Biochemist: The target is the flagellar assembly protein FliH from Terriglobia.

Target sequence: MAEALRAFAQKTNEYYSRAEIELVHLALAIAAKILHREAQVDRMLVAALVKVAMEKLQHGTTATVRVRPEEVGDWNRYFEGNANREIRLEVKADPLVEAHNCILETELGTTELGLDAQLKEIEQGFFDLLAQRPDQK

Starting binder: NNGGGSGSSSGFIKELIAYVIASVILLLLKLSGKYSAKELEEMEEKMKKMSPEELEEFLKKLAEETESPRIKRRAEDALEELEEAMEMVQ

Structural biologist: Every structure here, and every gain, loss or lack of effect, is a computational estimate rather than a measurement.

Biochemist: What does Y19F/S23Q/L31A do in the binder's first helix?

Structural biologist: It is predicted to strengthen binding and becomes the running best. F19 gives up tyrosine's hydrogen bond to the backbone of target I122 but still lies against G125, F126 and L129. Q23 keeps the contact with target I122, while binder A31 only grazes the surface where leucine met target L35 and L45. The binder shifts, perhaps settling better, though no single change can take the credit.

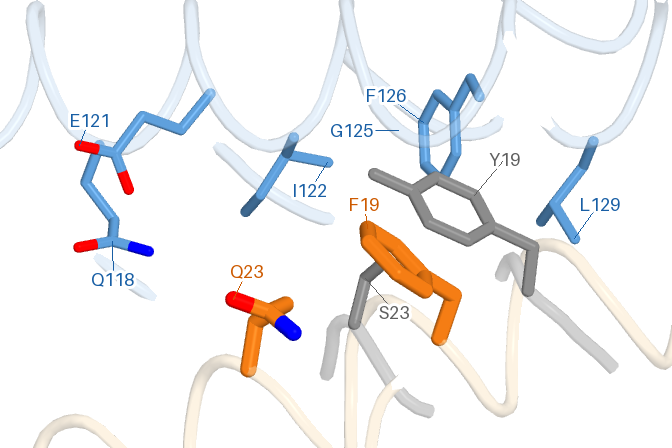
Y19F and S23Q near target I122, G125, F126 and L129, with old side chains gray, new ones orange and target residues blue. Here and below, any dashes link polar atoms that lie close in one sampled model; only those that persist from model to model count as bonds in the text.

Biochemist: What about E15R/A37G/L40F?

Structural biologist: Predicted binding is much weaker. Binder E15 and A37 had only marginal contacts, but L40, in the second helix, rested on target V52. None of the replacements holds a steady contact, and the binder moves. Losing the leucine's fit may matter, as may putting flexible glycine in a helix.

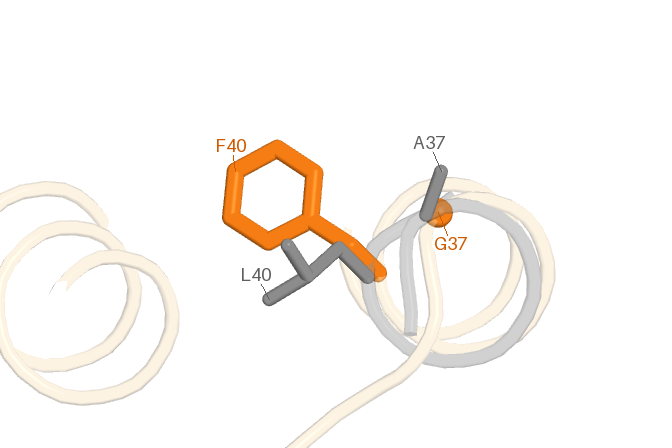
A37G and L40F, with the old binder laid onto the new pose and no target residue close enough to draw.

Biochemist: And G4H/F19W/V20Y?

Structural biologist: That is predicted to be very damaging, with no reliable placement of the binder. Its G4 sits in a loop without lasting target contact, whereas F19 and V20 both touched target F126. Larger rings at those neighboring positions could crowd the interface.

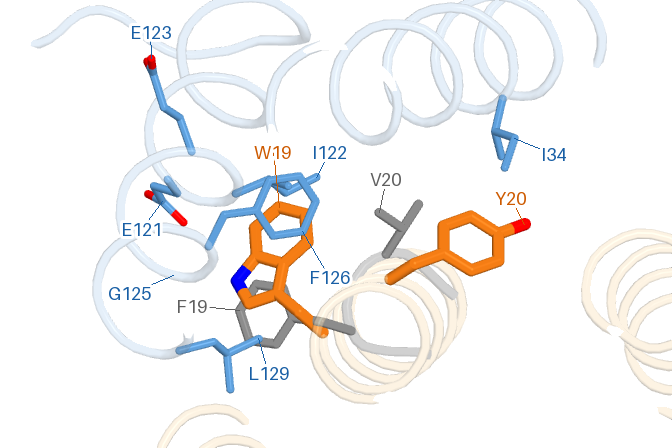
F19W and V20Y laid onto the earlier design's pose, near target I34, I122, F126 and L129.

Biochemist: How does F12L fare alone?

Structural biologist: It is predicted to be tolerated, and the running best stays. Near the start of the first helix, leucine retains target E20, L130 and R133, trading V24 and L129 for L23. The backbone hydrogen bond from binder S8 to target R133 goes too. Apparently a smaller hydrophobic side chain can do the ring's job.

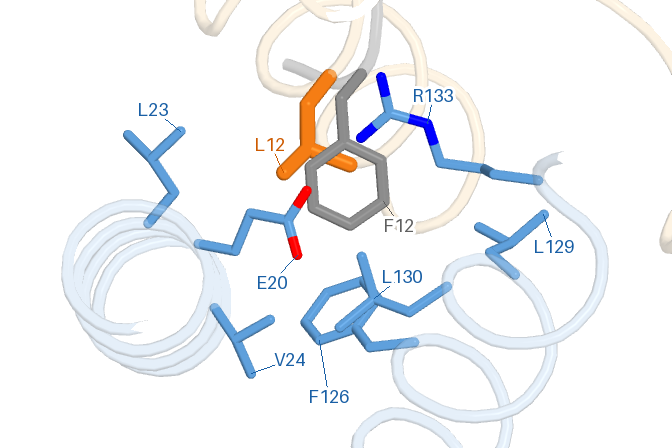
F12L among target E20, L23, V24, L129, L130 and R133.

Biochemist: What happens with F19L/L27M/L40Y?

Structural biologist: Predicted binding is sharply reduced, and the complex has no dependable arrangement. Binder F19 covered the patch around target F126, L27 met L45 and L49, and L40 met V52. All these hydrophobic contacts are altered together, so the cause remains open.

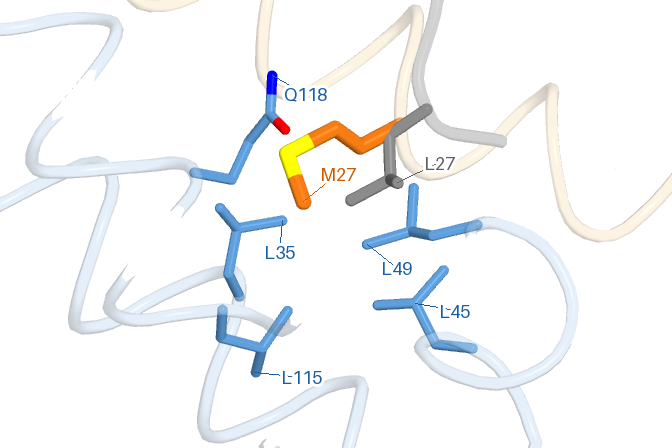
L27M beside target L35, L45, L49, L115 and Q118.

Biochemist: And L16F?

Structural biologist: This change is predicted to weaken binding greatly. Binder L16 nestles among target L23, V24, A27 and F126. Phenylalanine loses V24, and nearby binder F12 loses target V24 and L129. I infer that the rigid ring fits this site poorly and disturbs the packing a turn away.

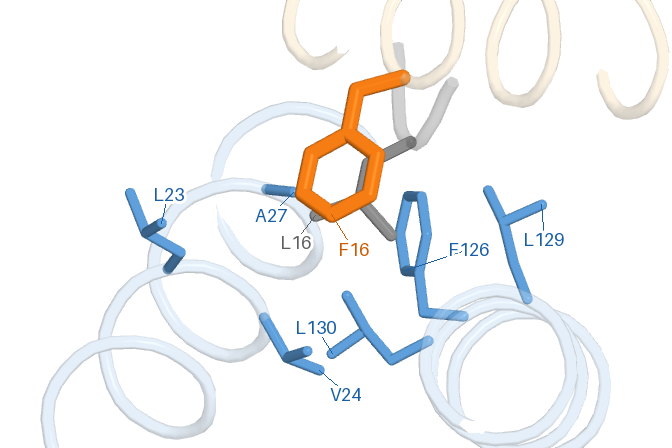
L16F among target L23, V24, A27 and F126.

Biochemist: What does V20G do?

Structural biologist: Predicted binding is much stronger, making this the running best. Valine pressed against target A31 and F126, which glycine hardly reaches. However, the binder shifts: its F12 gains target L23, its I13 gains L26, and its I17 gains A27, although F12 gives up V24 and L129. Glycine usually costs helix stability, but here removing the side chain may let the helix seat more favorably.

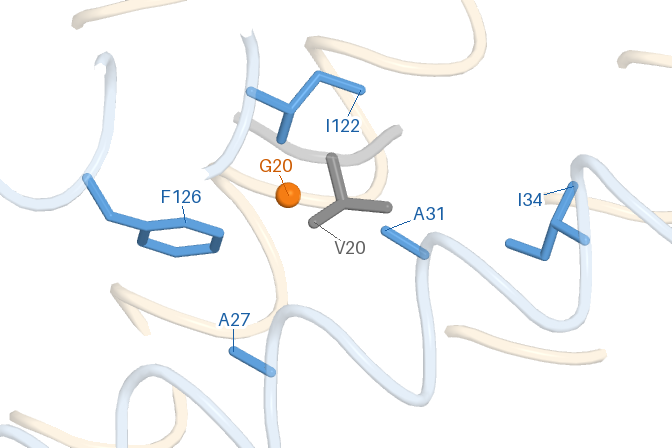
V20G facing target A27, A31, I34, I122 and F126.

Biochemist: On that new background, what about V24A?

Structural biologist: Predicted binding is essentially unchanged, so it is not carried forward. One turn along from binder G20, alanine still touches target A31, I34 and L35, and binder L28 picks up target L35. A methyl group seems sufficient here.

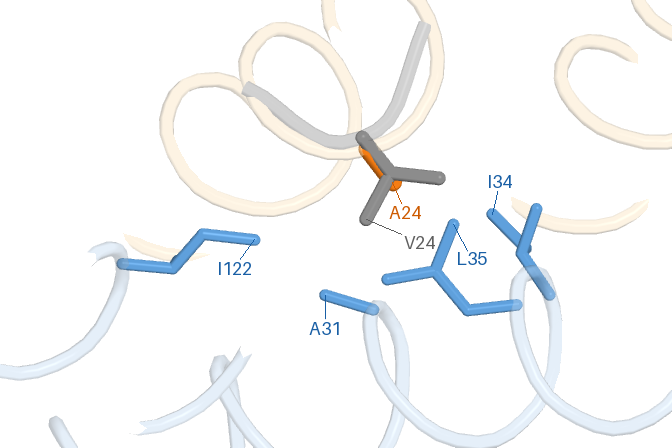
V24A against target A31, I34 and L35.

Biochemist: What does D77Y do in the fourth helix?

Structural biologist: It is predicted to be tolerated, without displacing the running best. The aspartate's salt bridge to target R37 gives way to tyrosine packing against I34 and R37. Either the packing compensates or the charge pair contributes little.

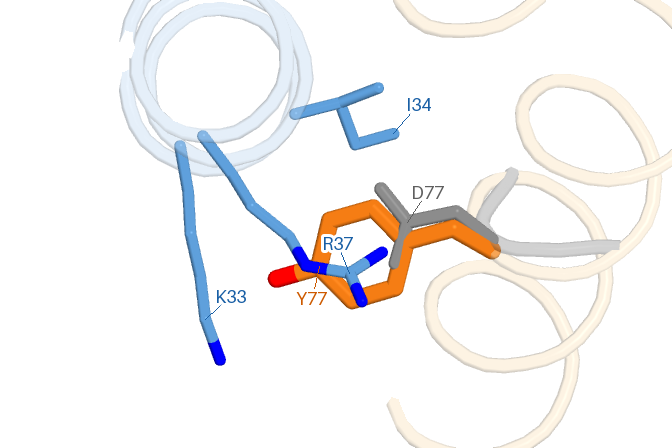
D77Y near target K33, I34 and R37.

Biochemist: And L16M/F19P/D77Q?

Structural biologist: Predicted binding is far weaker, and the binder's position becomes uncertain. Its L16 and F19 flanked target F126, while D77 paired with R37. Proline is a natural suspect because it interrupts a helix's backbone hydrogen bonding, but its effect is not isolated.

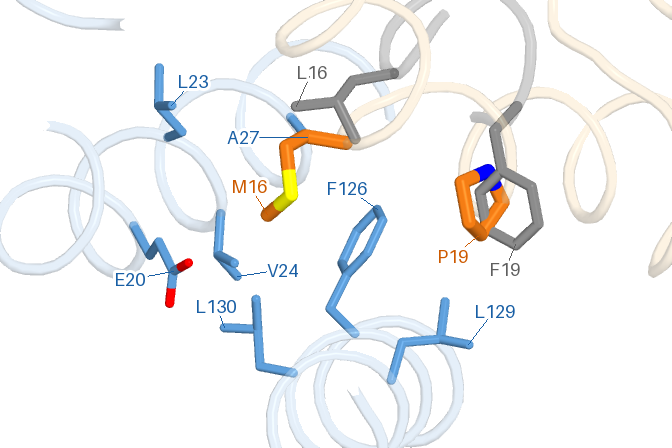
L16M and F19P near target L23, V24, F126 and L129.

Biochemist: How about F12N/L27F/A78F?

Structural biologist: The combination is predicted to be severely damaging and yields no trustworthy docking. Polar asparagine replaces a ring that lay on target L23 and L130. Binder L27 fitted against target L35, L49 and Q118, and A78 just brushed I34. Lost hydrophobic contact or added bulk could each be responsible.

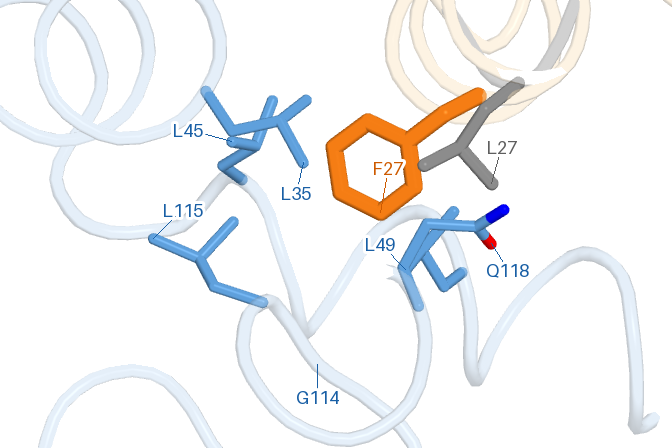
L27F near target L35, L45, L49 and Q118.

Biochemist: What comes of V24L/L27Y/L28F?

Structural biologist: Predicted binding is greatly reduced. Binder L24 loses target A31 and F28 loses L45, although Y27 keeps its partners and adds L115. The binder shifts, and its F12, I13 and I17 lose the contacts that arrived with V20G. The combined bulk may pry the helix out of that seating.

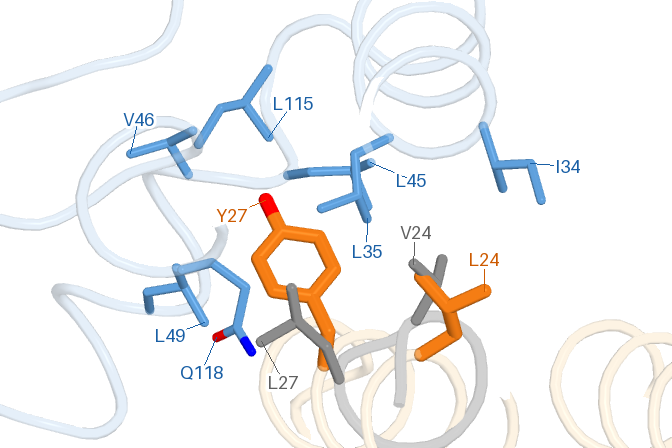
V24L and L27Y near target I34, L35, L49, L115 and Q118.

Biochemist: And F12W/I13L/L27Q?

Structural biologist: It is predicted to weaken binding substantially. Binder Q27 forms hydrogen bonds with target Q118 and E121 but abandons L35 and L49. W12 moves over to target L129 and R133, and L13 scarcely reaches L23. As the binder shifts, its L16 also loses target L23 and V24. The new polar contacts apparently cannot repay the lost packing.

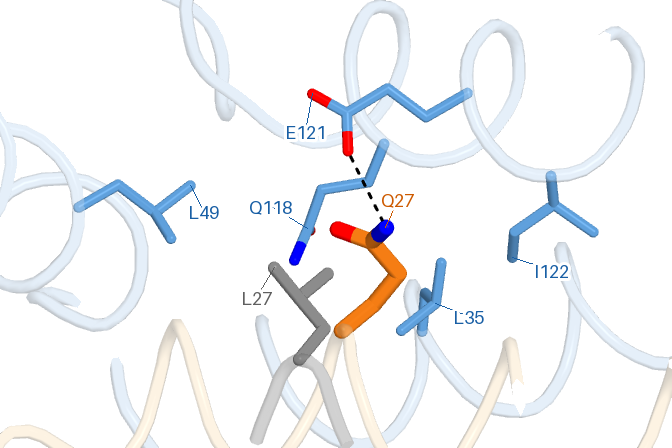
L27Q near target L35, L49, Q118, E121 and I122.

Biochemist: What about F19V/K30R/D77G?

Structural biologist: Predicted binding is about the same, and the running best stands. Binder V19 keeps target F126 but loses G125 and L129, while R30 rests on V52 as lysine did. G77 cannot pair with target R37, but binder E80 takes over that salt bridge. At least in this combination, position 19 can do without a ring.

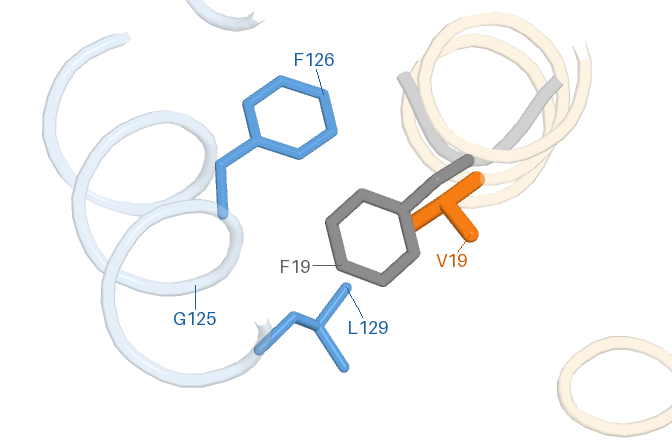
F19V beside target G125, F126 and L129.

Biochemist: How does R70K fare?

Structural biologist: It is predicted to be neutral and is not kept. Lysine preserves the fourth helix's salt bridge to target D42, suggesting that either positive side chain serves.

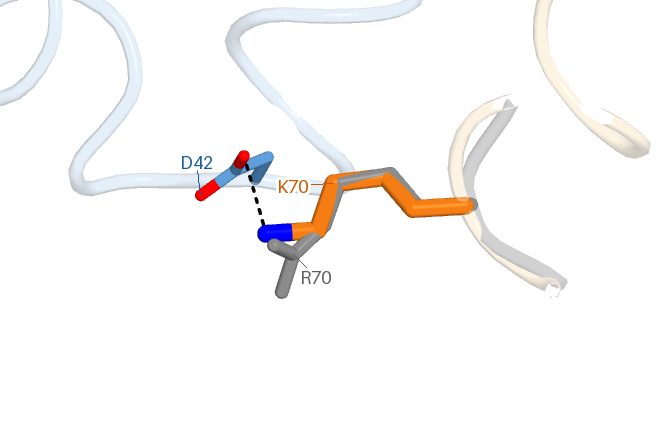
R70K beside target D42.

Biochemist: And I17N?

Structural biologist: Predicted binding is much weaker. Isoleucine lay against target A27 and I30, whereas asparagine finds no steady partner. The binder shifts, with its F12 losing target L23, its I13 losing L26 and its I21 losing I30. A new salt bridge from binder R70 to target E38 does not rescue it. This hydrophobic contact seems to hold its neighbors in place.

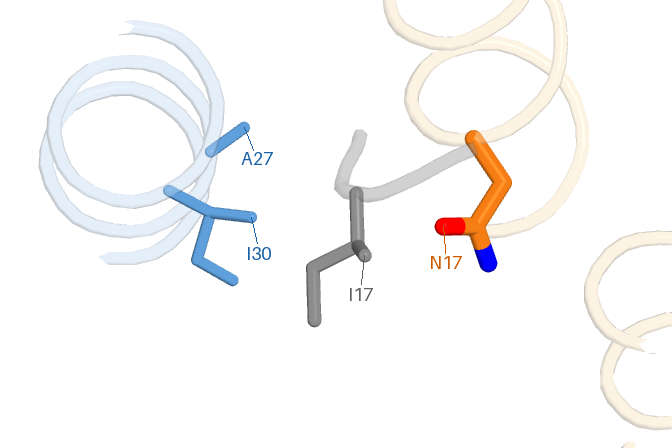
I17N beside target A27 and I30.

Biochemist: What does R70Q/R73K/A78G do?

Structural biologist: It is predicted to be highly damaging. Binder Q70 only skims target D42, K73 loses arginine's salt bridge to E38 and contact with V41, and G78 loses a faint touch on I34. Binder D77 also parts from target R37. The charge pairs may matter collectively, though glycine could also loosen the fourth helix.

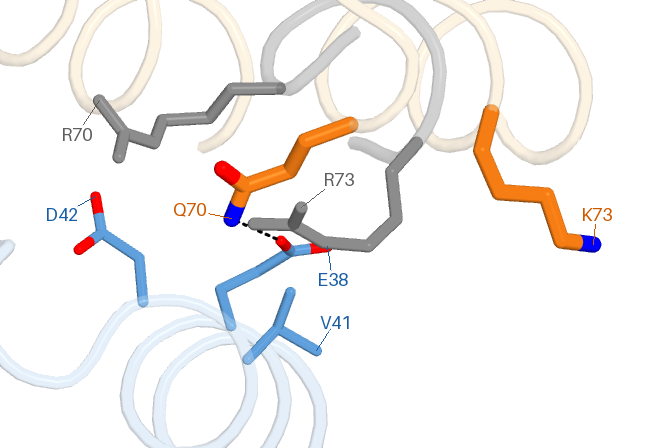
R70Q and R73K near target E38, V41 and D42.

Biochemist: Which design comes out best overall?

Structural biologist: The one carrying Y19F/V20G/S23Q/L31A. Its predicted binding is much stronger than the starting binder's, and its interface is modelled with confidence.

Final binder: NNGGGSGSSSGFIKELIAFGIAQVILLLLKASGKYSAKELEEMEEKMKKMSPEELEEFLKKLAEETESPRIKRRAEDALEELEEAMEMVQ

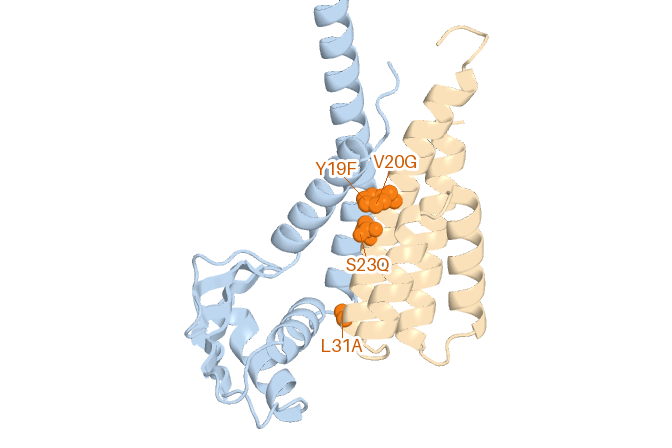
The final complex, with the target pale blue, the binder pale orange and side chains that differ from the start as orange spheres.

Biochemist: So what does this target want from a binder?

Structural biologist: The predictions favor a closely seated helix with a hydrophobic face of carefully chosen sizes. The clearest preferences are leucine over phenylalanine at binder position 16, against target L23, V24 and F126; isoleucine over asparagine at 17, against target A27 and I30; and glycine over valine at 20, facing target A31 and F126.

Binder position 12 accepts phenylalanine or leucine, 24 accepts valine or alanine, and 19 suits phenylalanine, with valine tolerated in one combination. Leucine looks safest at binder 27, against target L35 and L49, although its replacements all come with other changes.

On the binder's fourth helix, the predictions favor keeping a positive charge at 70 and arginine at 73, opposite target D42 and E38, while 77 is more forgiving. They argue against crowding the first helix's binding face, putting proline within it, trading its hydrophobic packing for polar contacts, or removing several salt bridges at once.